The starting design is an 88-residue helical minibinder directed against protein-L-isoaspartate O-methyltransferase from Alphaproteobacteria.

Target sequence: MDFVAARENMIECQLRTNKVTDKRILNAMSSLPRERFVSSDREHMAYVDVDVPCGNGRNVMAAMVSARLIQEAAIQKDDEVLCIGAGTGYSVAVMAGLASSVIALENDKACAAKADELFAELDLDNAVVVEGQLVDGWGAESPYDVIFFDGMISEVPSSILEQLGDGGRLLAIVDSSGGIGRATLFVKVFGNISSREIFDINVGRLTEFDKKQEFVF

Starting binder sequence: SREKLERIIELIEKLYDRIDKDTERFILAEARDVAEDILEDEDDEDEEERLDKIEVVIRLVRIVEGDSDEETIDIVEEILELLEELLD

Backbone model:
Amino acid sequence: MDFVAARENMIECQLRTNKVTDKRILNAMSSLPRERFVSSDREHMAYVDVDVPCGNGRNVMAAMVSARLIQEAAIQKDDEVLCIGAGTGYSVAVMAGLASSVIALENDKACAAKADELFAELDLDNAVVVEGQLVDGWGAESPYDVIFFDGMISEVPSSILEQLGDGGRLLAIVDSSGGIGRATLFVKVFGNISSREIFDINVGRLTEFDKKQEFVF
Amino acid sequence: SREKLERIIELIEKLYDRIDKDTERFILAEARDVAEDILEDEDDEDEEERLDKIEVVIRLVRIVEGDSDEETIDIVEEILELLEELLD
Repeated sequence: MDFVAARENMIECQLRTNKVTDKRILNAMSSLPRERFVSSDREHMAYVDVDVPCGNGRNVMAAMVSARLIQEAAIQKDDEVLCIGAGTGYSVAVMAGLASSVIALENDKACAAKADELFAELDLDNAVVVEGQLVDGWGAESPYDVIFFDGMISEVPSSILEQLGDGGRLLAIVDSSGGIGRATLFVKVFGNISSREIFDINVGRLTEFDKKQEFVF
Repeated sequence: SREKLERIIELIEKLYDRIDKDTERFILAEARDVAEDILEDEDDEDEEERLDKIEVVIRLVRIVEGDSDEETIDIVEEILELLEELLD
């Protein structure tokens, strides 16, 4: 498998053709070895336009979907970013090329260890892995300018919205009804949350955010 | 400073009318609402709260893409210049 050629094809055929125009994102994704972030038995799928397993129920999100979400966050050079459910850290590595700092929150120890290894090997000095429960966010370094959910969720917890700073942007694919996920931008202005749906897509779930089943008699 | 805020609001509305992307229009509408709050609350607002609101407007306006045409870029730059003068 020629990963360099596959990566160039991802840029030209998946990203540029699907409204990804931010040169910073295109440059970051053209230089990152996406194949190293997926499970070793799935490297042949790294550049196919789908979610790819990276271990323990986590996925590396389809490249076009993650690029579109990251673009809508309008990350500025001085932004501080929280990535929730980072898995092995591919989305974090992309955003580290755009932001001042990126915190990768992951509760799976194997994924967290792999992300830490990759960040060190790729010299991503501004990307840091923290281990913690996803539903809690990471309050120690709040507020954030951008919060990014690296998988589909049922709803955004209010406790995580509280960690978003004023003028902050939160990106999530939300599937509250079990139908189709809706990529949604949330913006916070002085405690008020406004949101806008951008496009429809299903991706792998962060099951920590699933609604609990209740029995109705 | 009232004159500057009124000019900022006018320029945000002009920018809104030029932008095709719904996400950017959404963000600009939020920015305009904050600027209008600053203008309407002039006597009831302490200076720290006023400056915080001005900084939020700056952050929201900077989200508009830099790949836009030259006139759009000029409008964004004029808005940011006026906002930075209000921080002074």

All structures and effects on binding described here are estimates from structure prediction, not measurements.

The binder rests on the target through helices 2 and 3. On helix 2, F26 lies across a strand surface formed by target L185, V187, S194, S195 and R196. Nearby, D22 forms a salt bridge with target R196, while T23 and E30 hydrogen-bond to target E72 and S194, respectively. On helix 3, D52, K53 and V56 gather around the target loop residue F190, and V56 also meets target D166. R59 hydrogen-bonds to the backbone of that aspartate, L60 sits against target G167, and I63 contacts target A74 and R169.

## Variant 1: F26E

The predicted effect of F26E on binding is strongly detrimental. The variant has no reliable placement on the target. Glutamate probably cannot replace the broad ring that covers target L185, V187 and the S194–R196 stretch, and its charge would be costly to bury there. The starting design is retained.

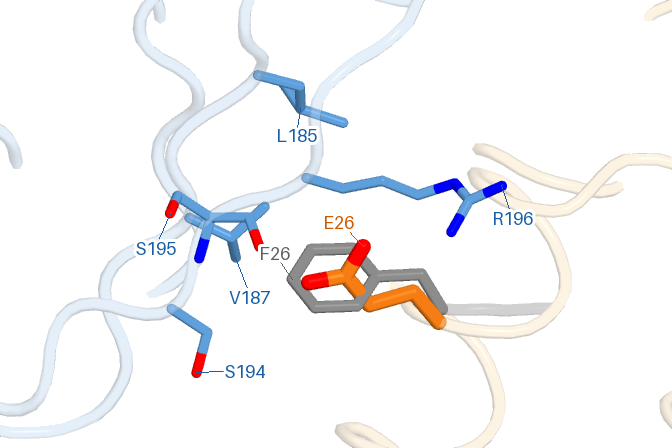
F26E laid onto the earlier pose near target L185, V187, S194, S195 and R196, with the old side chain gray, the new one orange and target residues blue. These views use one predicted model apiece and draw its polar contacts as dashes; the text counts only contacts that most of the models share.

## Variant 2: R59K

R59K is predicted to render the binder more potent at binding the target. The hydrogen bond to the target D166 backbone gives way to a salt bridge with target D145 and packing against G167. Binder T23 also gains contact with target I198. The new charge pair plausibly outweighs the lysine's proximity to the positive target R169. This becomes the best design so far.

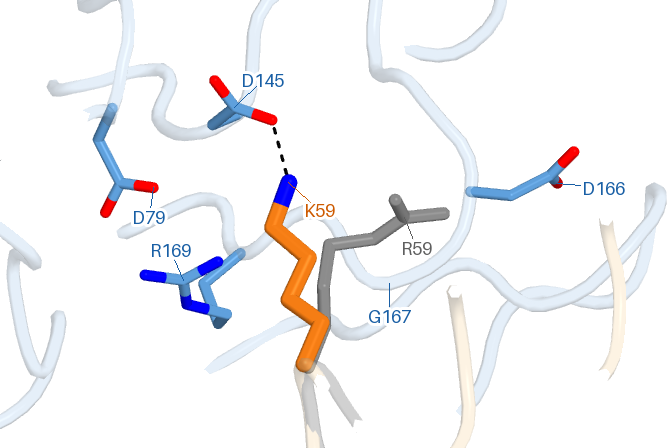
R59K with target D79, D145, D166, G167 and R169.

## Variant 3: V34L+V56E

Following V34L+V56E, predicted affinity decreases relative to the best design so far. On helix 2, L34 contacts target V189 as valine did. E56 keeps its neighbors and hydrogen-bonds to the backbone of target G167 and F190, but brings a negative charge close to target D166. Elsewhere, small gains around target V189 and F190 accompany lost contacts with G167 and I198. Charge repulsion or the bulkier leucine could be responsible, and both mutations are dropped.

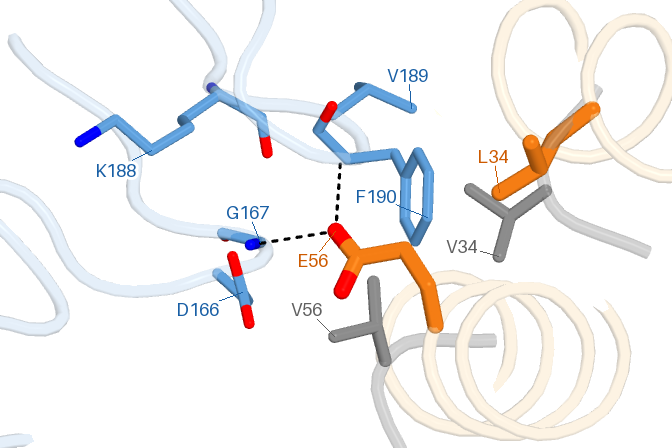
V34L+V56E with target D166, G167, K188, V189 and F190.

## Variant 4: D22E+K59N

With D22E+K59N, modelled binding weakens sharply. E22 preserves the salt bridge to target R196. The shorter, neutral N59 loses the bridge to target D145 and only grazes D166, while binder T23 leaves target I198. The missing charge pair is the likelier cause, although neither mutation is tested alone. Neither is kept.

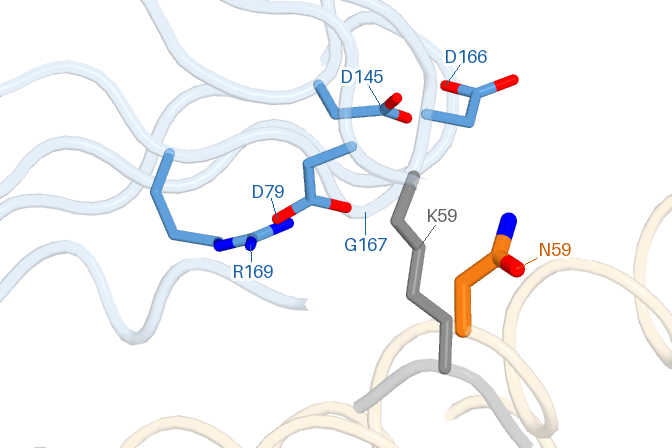
K59N with target D79, D145, D166, G167 and R169.

## Variant 5: V34A

Provided V34A is present, the binder's hold on the target is expected to tighten. Valine rests on target V189, whereas alanine meets F190, and binder D37 and I38 now reach that ring too. The smaller side chain appears to let this part of helix 2 settle against the target loop. V34A joins R59K in the best design so far.

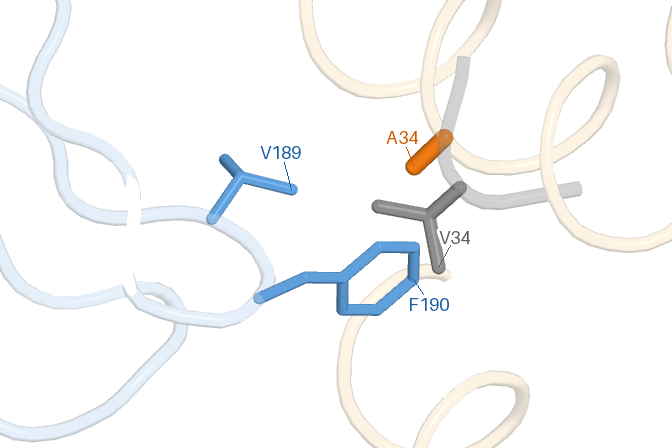
V34A with target V189 and F190.

## Variant 6: K59A+L60K

In terms of predicted binding, the K59A+L60K variant is severely impaired. No dependable binding mode emerges. Alanine cannot form the salt bridge to target D145, and lysine puts a charge where leucine lay against target G167 and V189. Either could be damaging, and the pair is discarded.

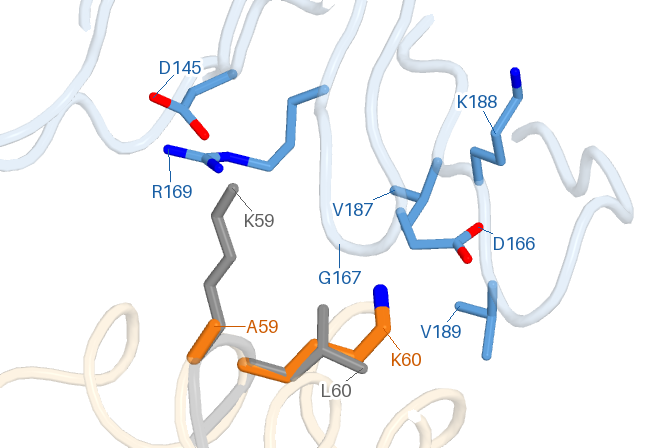
K59A+L60K laid onto the earlier pose, with target D145, D166, G167, R169 and V187–V189.

## Variant 7: F26I+K53E

The computed effect of F26I+K53E on binding is detrimental. I26 still reaches target L185 and R196 but leaves V187, S194 and S195 uncovered, and binder D22 loses its salt bridge to target R196. E53 contacts target F190 as lysine did. The contacts suggest that a compact, branched side chain covers too little of the strand surface, though the charge reversal may contribute. The variant is set aside.

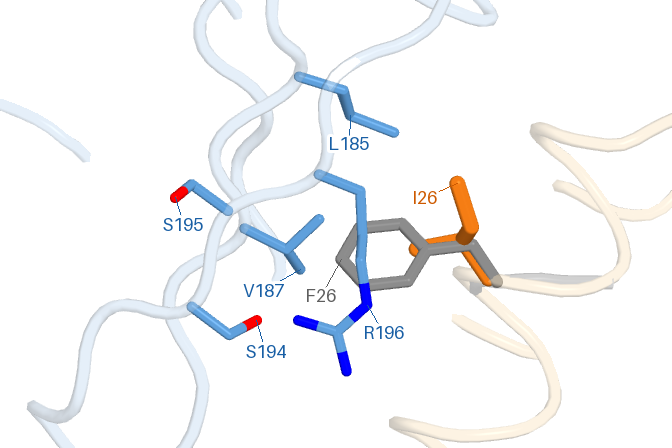
F26I with target L185, V187, S194, S195 and R196.

## Variant 8: F26E+I27L

F26E+I27L is predicted to leave the binder far less potent. L27 rests on target V187, which isoleucine only skimmed. E26, however, makes just glancing contact with target S194 and R196, and the salt bridge from binder D22 disappears. As F26E alone is also strongly unfavorable, the added leucine contact seems unable to make up for the ring. Neither mutation is adopted.

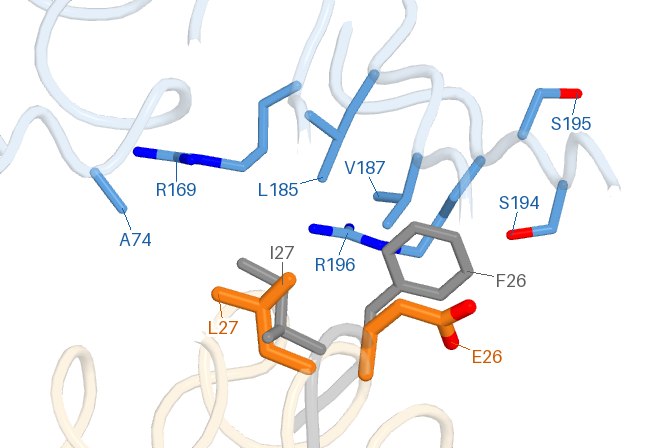
F26E+I27L with target A74, R169, L185, V187, S194, S195 and R196.

## Variant 9: R62Q

Predicted affinity following R62Q is essentially maintained. Arginine and glutamine alike only brush target Q76, so this helix 3 position seems too peripheral for its charge to matter much. The best design so far keeps R62.

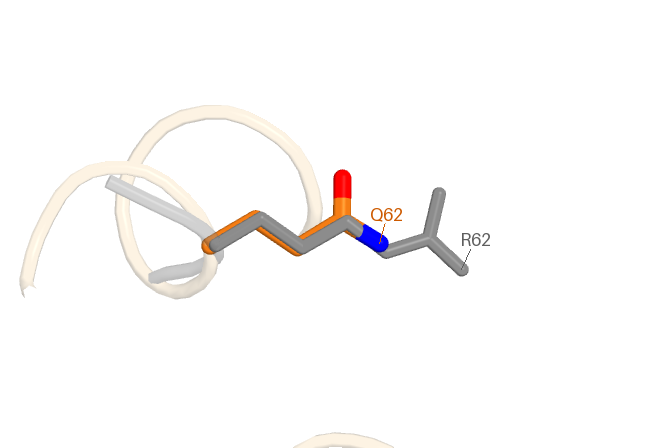
R62Q, with no target residue close enough to be drawn.

## Variant 10: L60K

With L60K, computed binding weakens greatly. The binder again lacks a credible position on the target, this time with K59 intact, so L60K alone could account for the outcome of variant 6. The surface at target G167 and V189 probably needs nonpolar cover, and the nearby target R169 may further discourage a positive charge. L60 stays.

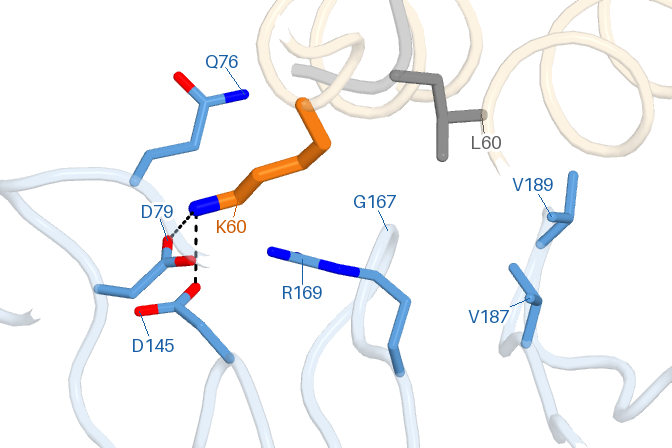
L60K with target Q76, D79, D145, G167, R169, V187 and V189.

## Variant 11: A34V+E70P

When A34V+E70P is present, the binder's hold is expected to loosen. The restored valine makes only marginal contact with target V189 and F190, and binder D37 and I38 come away from F190. This mirrors variant 5 and supports a small residue at position 34. Binder position 70, in helix 4, has no consistent target contact as either residue, but proline could disturb that helix. Both mutations are rejected.

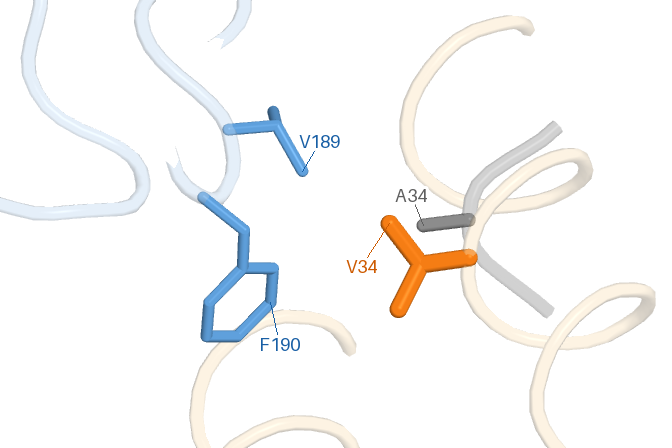
A34V with target V189 and F190.

## Variant 12: F26D+I38F

Binding of the F26D+I38F variant is predicted to be heavily impaired. Its placement is too uncertain to assign contacts. A short, charged aspartate replaces the ring on the target strands, and a larger phenylalanine replaces the isoleucine beside target F190. The glutamate variants make F26D a plausible cause, leaving the effect of I38F unknown. The pair is not carried forward.

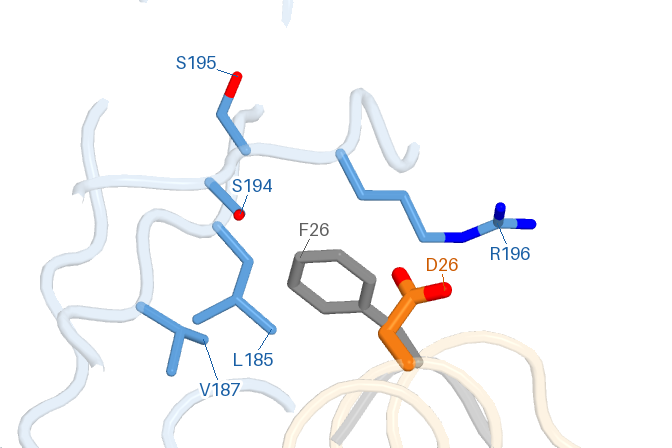
F26D laid onto the earlier pose, with target L185, V187, S194, S195 and R196.

## Variant 13: L60V

The modelled effect of L60V on binding is strongly detrimental. Valine scarcely reaches target G167 and V189, and binder K59 also loses contact with target G167. Together with L60K, this suggests that the position needs leucine's length as well as its nonpolar character. Leucine is retained.

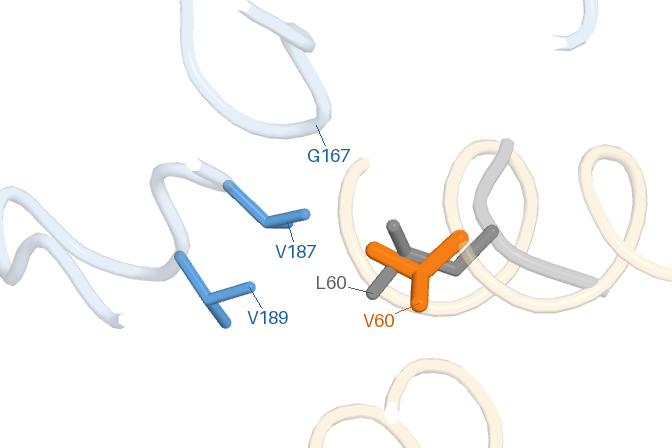
L60V with target G167, V187 and V189.

## Variant 14: F26W+E30Q

F26W+E30Q is predicted to render the binder neither appreciably more nor less potent. Tryptophan covers the same target residues as phenylalanine, and Q30 keeps the hydrogen bond to target S194. Binder D22 loses some packing against target R196. The strand surface appears to accept another aromatic ring, and the hydrogen bond needs no charge at position 30. The best design so far is unchanged.

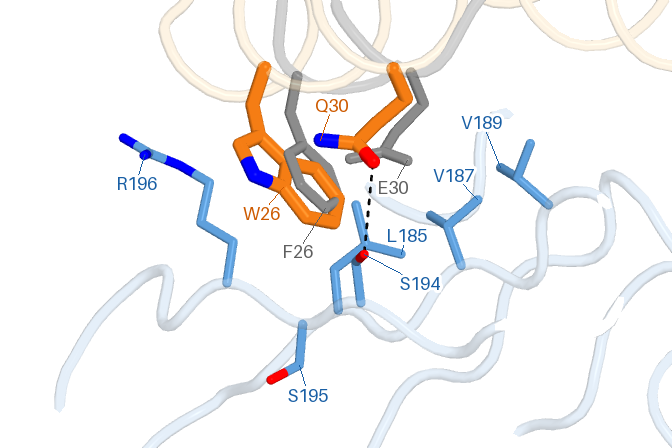
F26W+E30Q with target L185, V187, V189, S194, S195 and R196.

## Variant 15: E30L

Following E30L, predicted affinity increases. Leucine gives up the hydrogen bond to target S194 and instead nestles against V187, V189 and S194. One helical turn from binder F26, it extends nonpolar coverage along the target strands, which likely suits the valines better than a polar side chain does. E30L enters the best design so far.

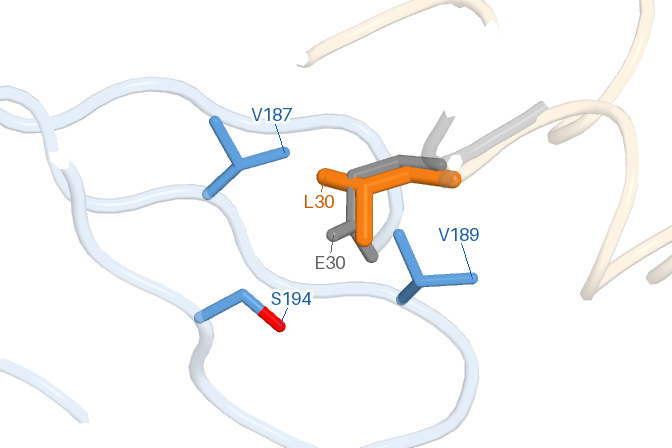
E30L with target V187, V189 and S194.

## Variant 16: D22Q+I63L

With D22Q+I63L, computed binding improves. Q22 forfeits the salt bridge and lies almost clear of target R196. L63 keeps isoleucine's contacts with target A74 and R169 and adds Q76, while binder T23 gains target L185 and I198. The extra packing may outweigh the lost charge pair, but the benefit cannot be assigned to either mutation alone. Both are carried forward.

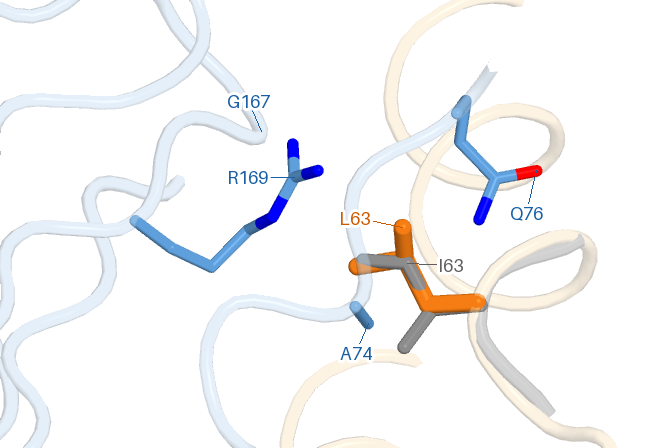
I63L with target A74, Q76, G167 and R169.

## Variant 17: L63F

With L63F in place, the binder's hold is expected to loosen considerably. Phenylalanine loses target A74 and R169 and only skims Q76. The whole binder shifts, pulling its T23 from target L185 and I198 and its V56 from target D166. The rigid ring is probably too bulky for the space that leucine occupies, and the mutation is dropped.

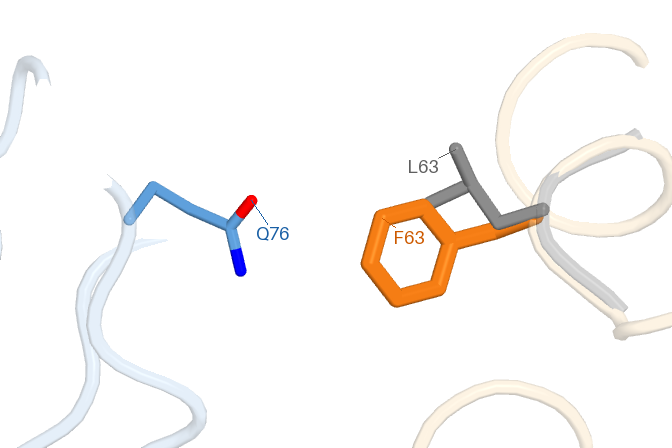
L63F with target Q76, the old binder laid onto the new pose.

## Final design and the target's preferences

The best design overall is variant 16, which carries D22Q+E30L+V34A+R59K+I63L. It has a confidently modelled interface and is predicted to bind far better than the starting design.

Final binder sequence: SREKLERIIELIEKLYDRIDKQTERFILALARDAAEDILEDEDDEDEEERLDKIEVVIKLVRLVEGDSDEETIDIVEEILELLEELLD

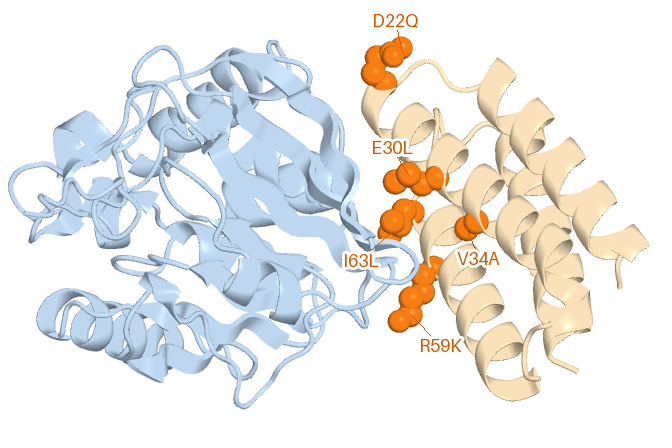
The final complex, with the target pale blue, the binder pale orange and side chains that differ from the start as orange spheres.

The predictions favor broad nonpolar coverage of the target strands. Binder position 26 does best with an aromatic ring over target L185 and S194–R196, position 30 with leucine against target V187 and V189, and position 60 with leucine reaching target V189. A small alanine at position 34 appears to make room for close packing around target F190, which binder I38, K53 and V56 also contact. At position 63, a medium aliphatic side chain fits against target A74, Q76 and R169.

Polar contacts line the edges. In the final model, binder K21 forms a salt bridge with target E72, and T23 hydrogen-bonds to the same residue. Lysine is favored at binder position 59, plausibly for pairing with target D145, although that bridge is not among the final model's contacts. The salt bridge to target R196 seems dispensable, and binder position 62 tolerates loss of its charge.

The predictions argue against an acidic residue at binder position 26, lysine or the shorter valine at 60, and phenylalanine at 63. Extra bulk at 34 is also disfavored. With less certainty, because the evidence comes from paired mutations, they discourage isoleucine at 26, a short neutral residue at 59, and a negative charge at 56 beside target D166.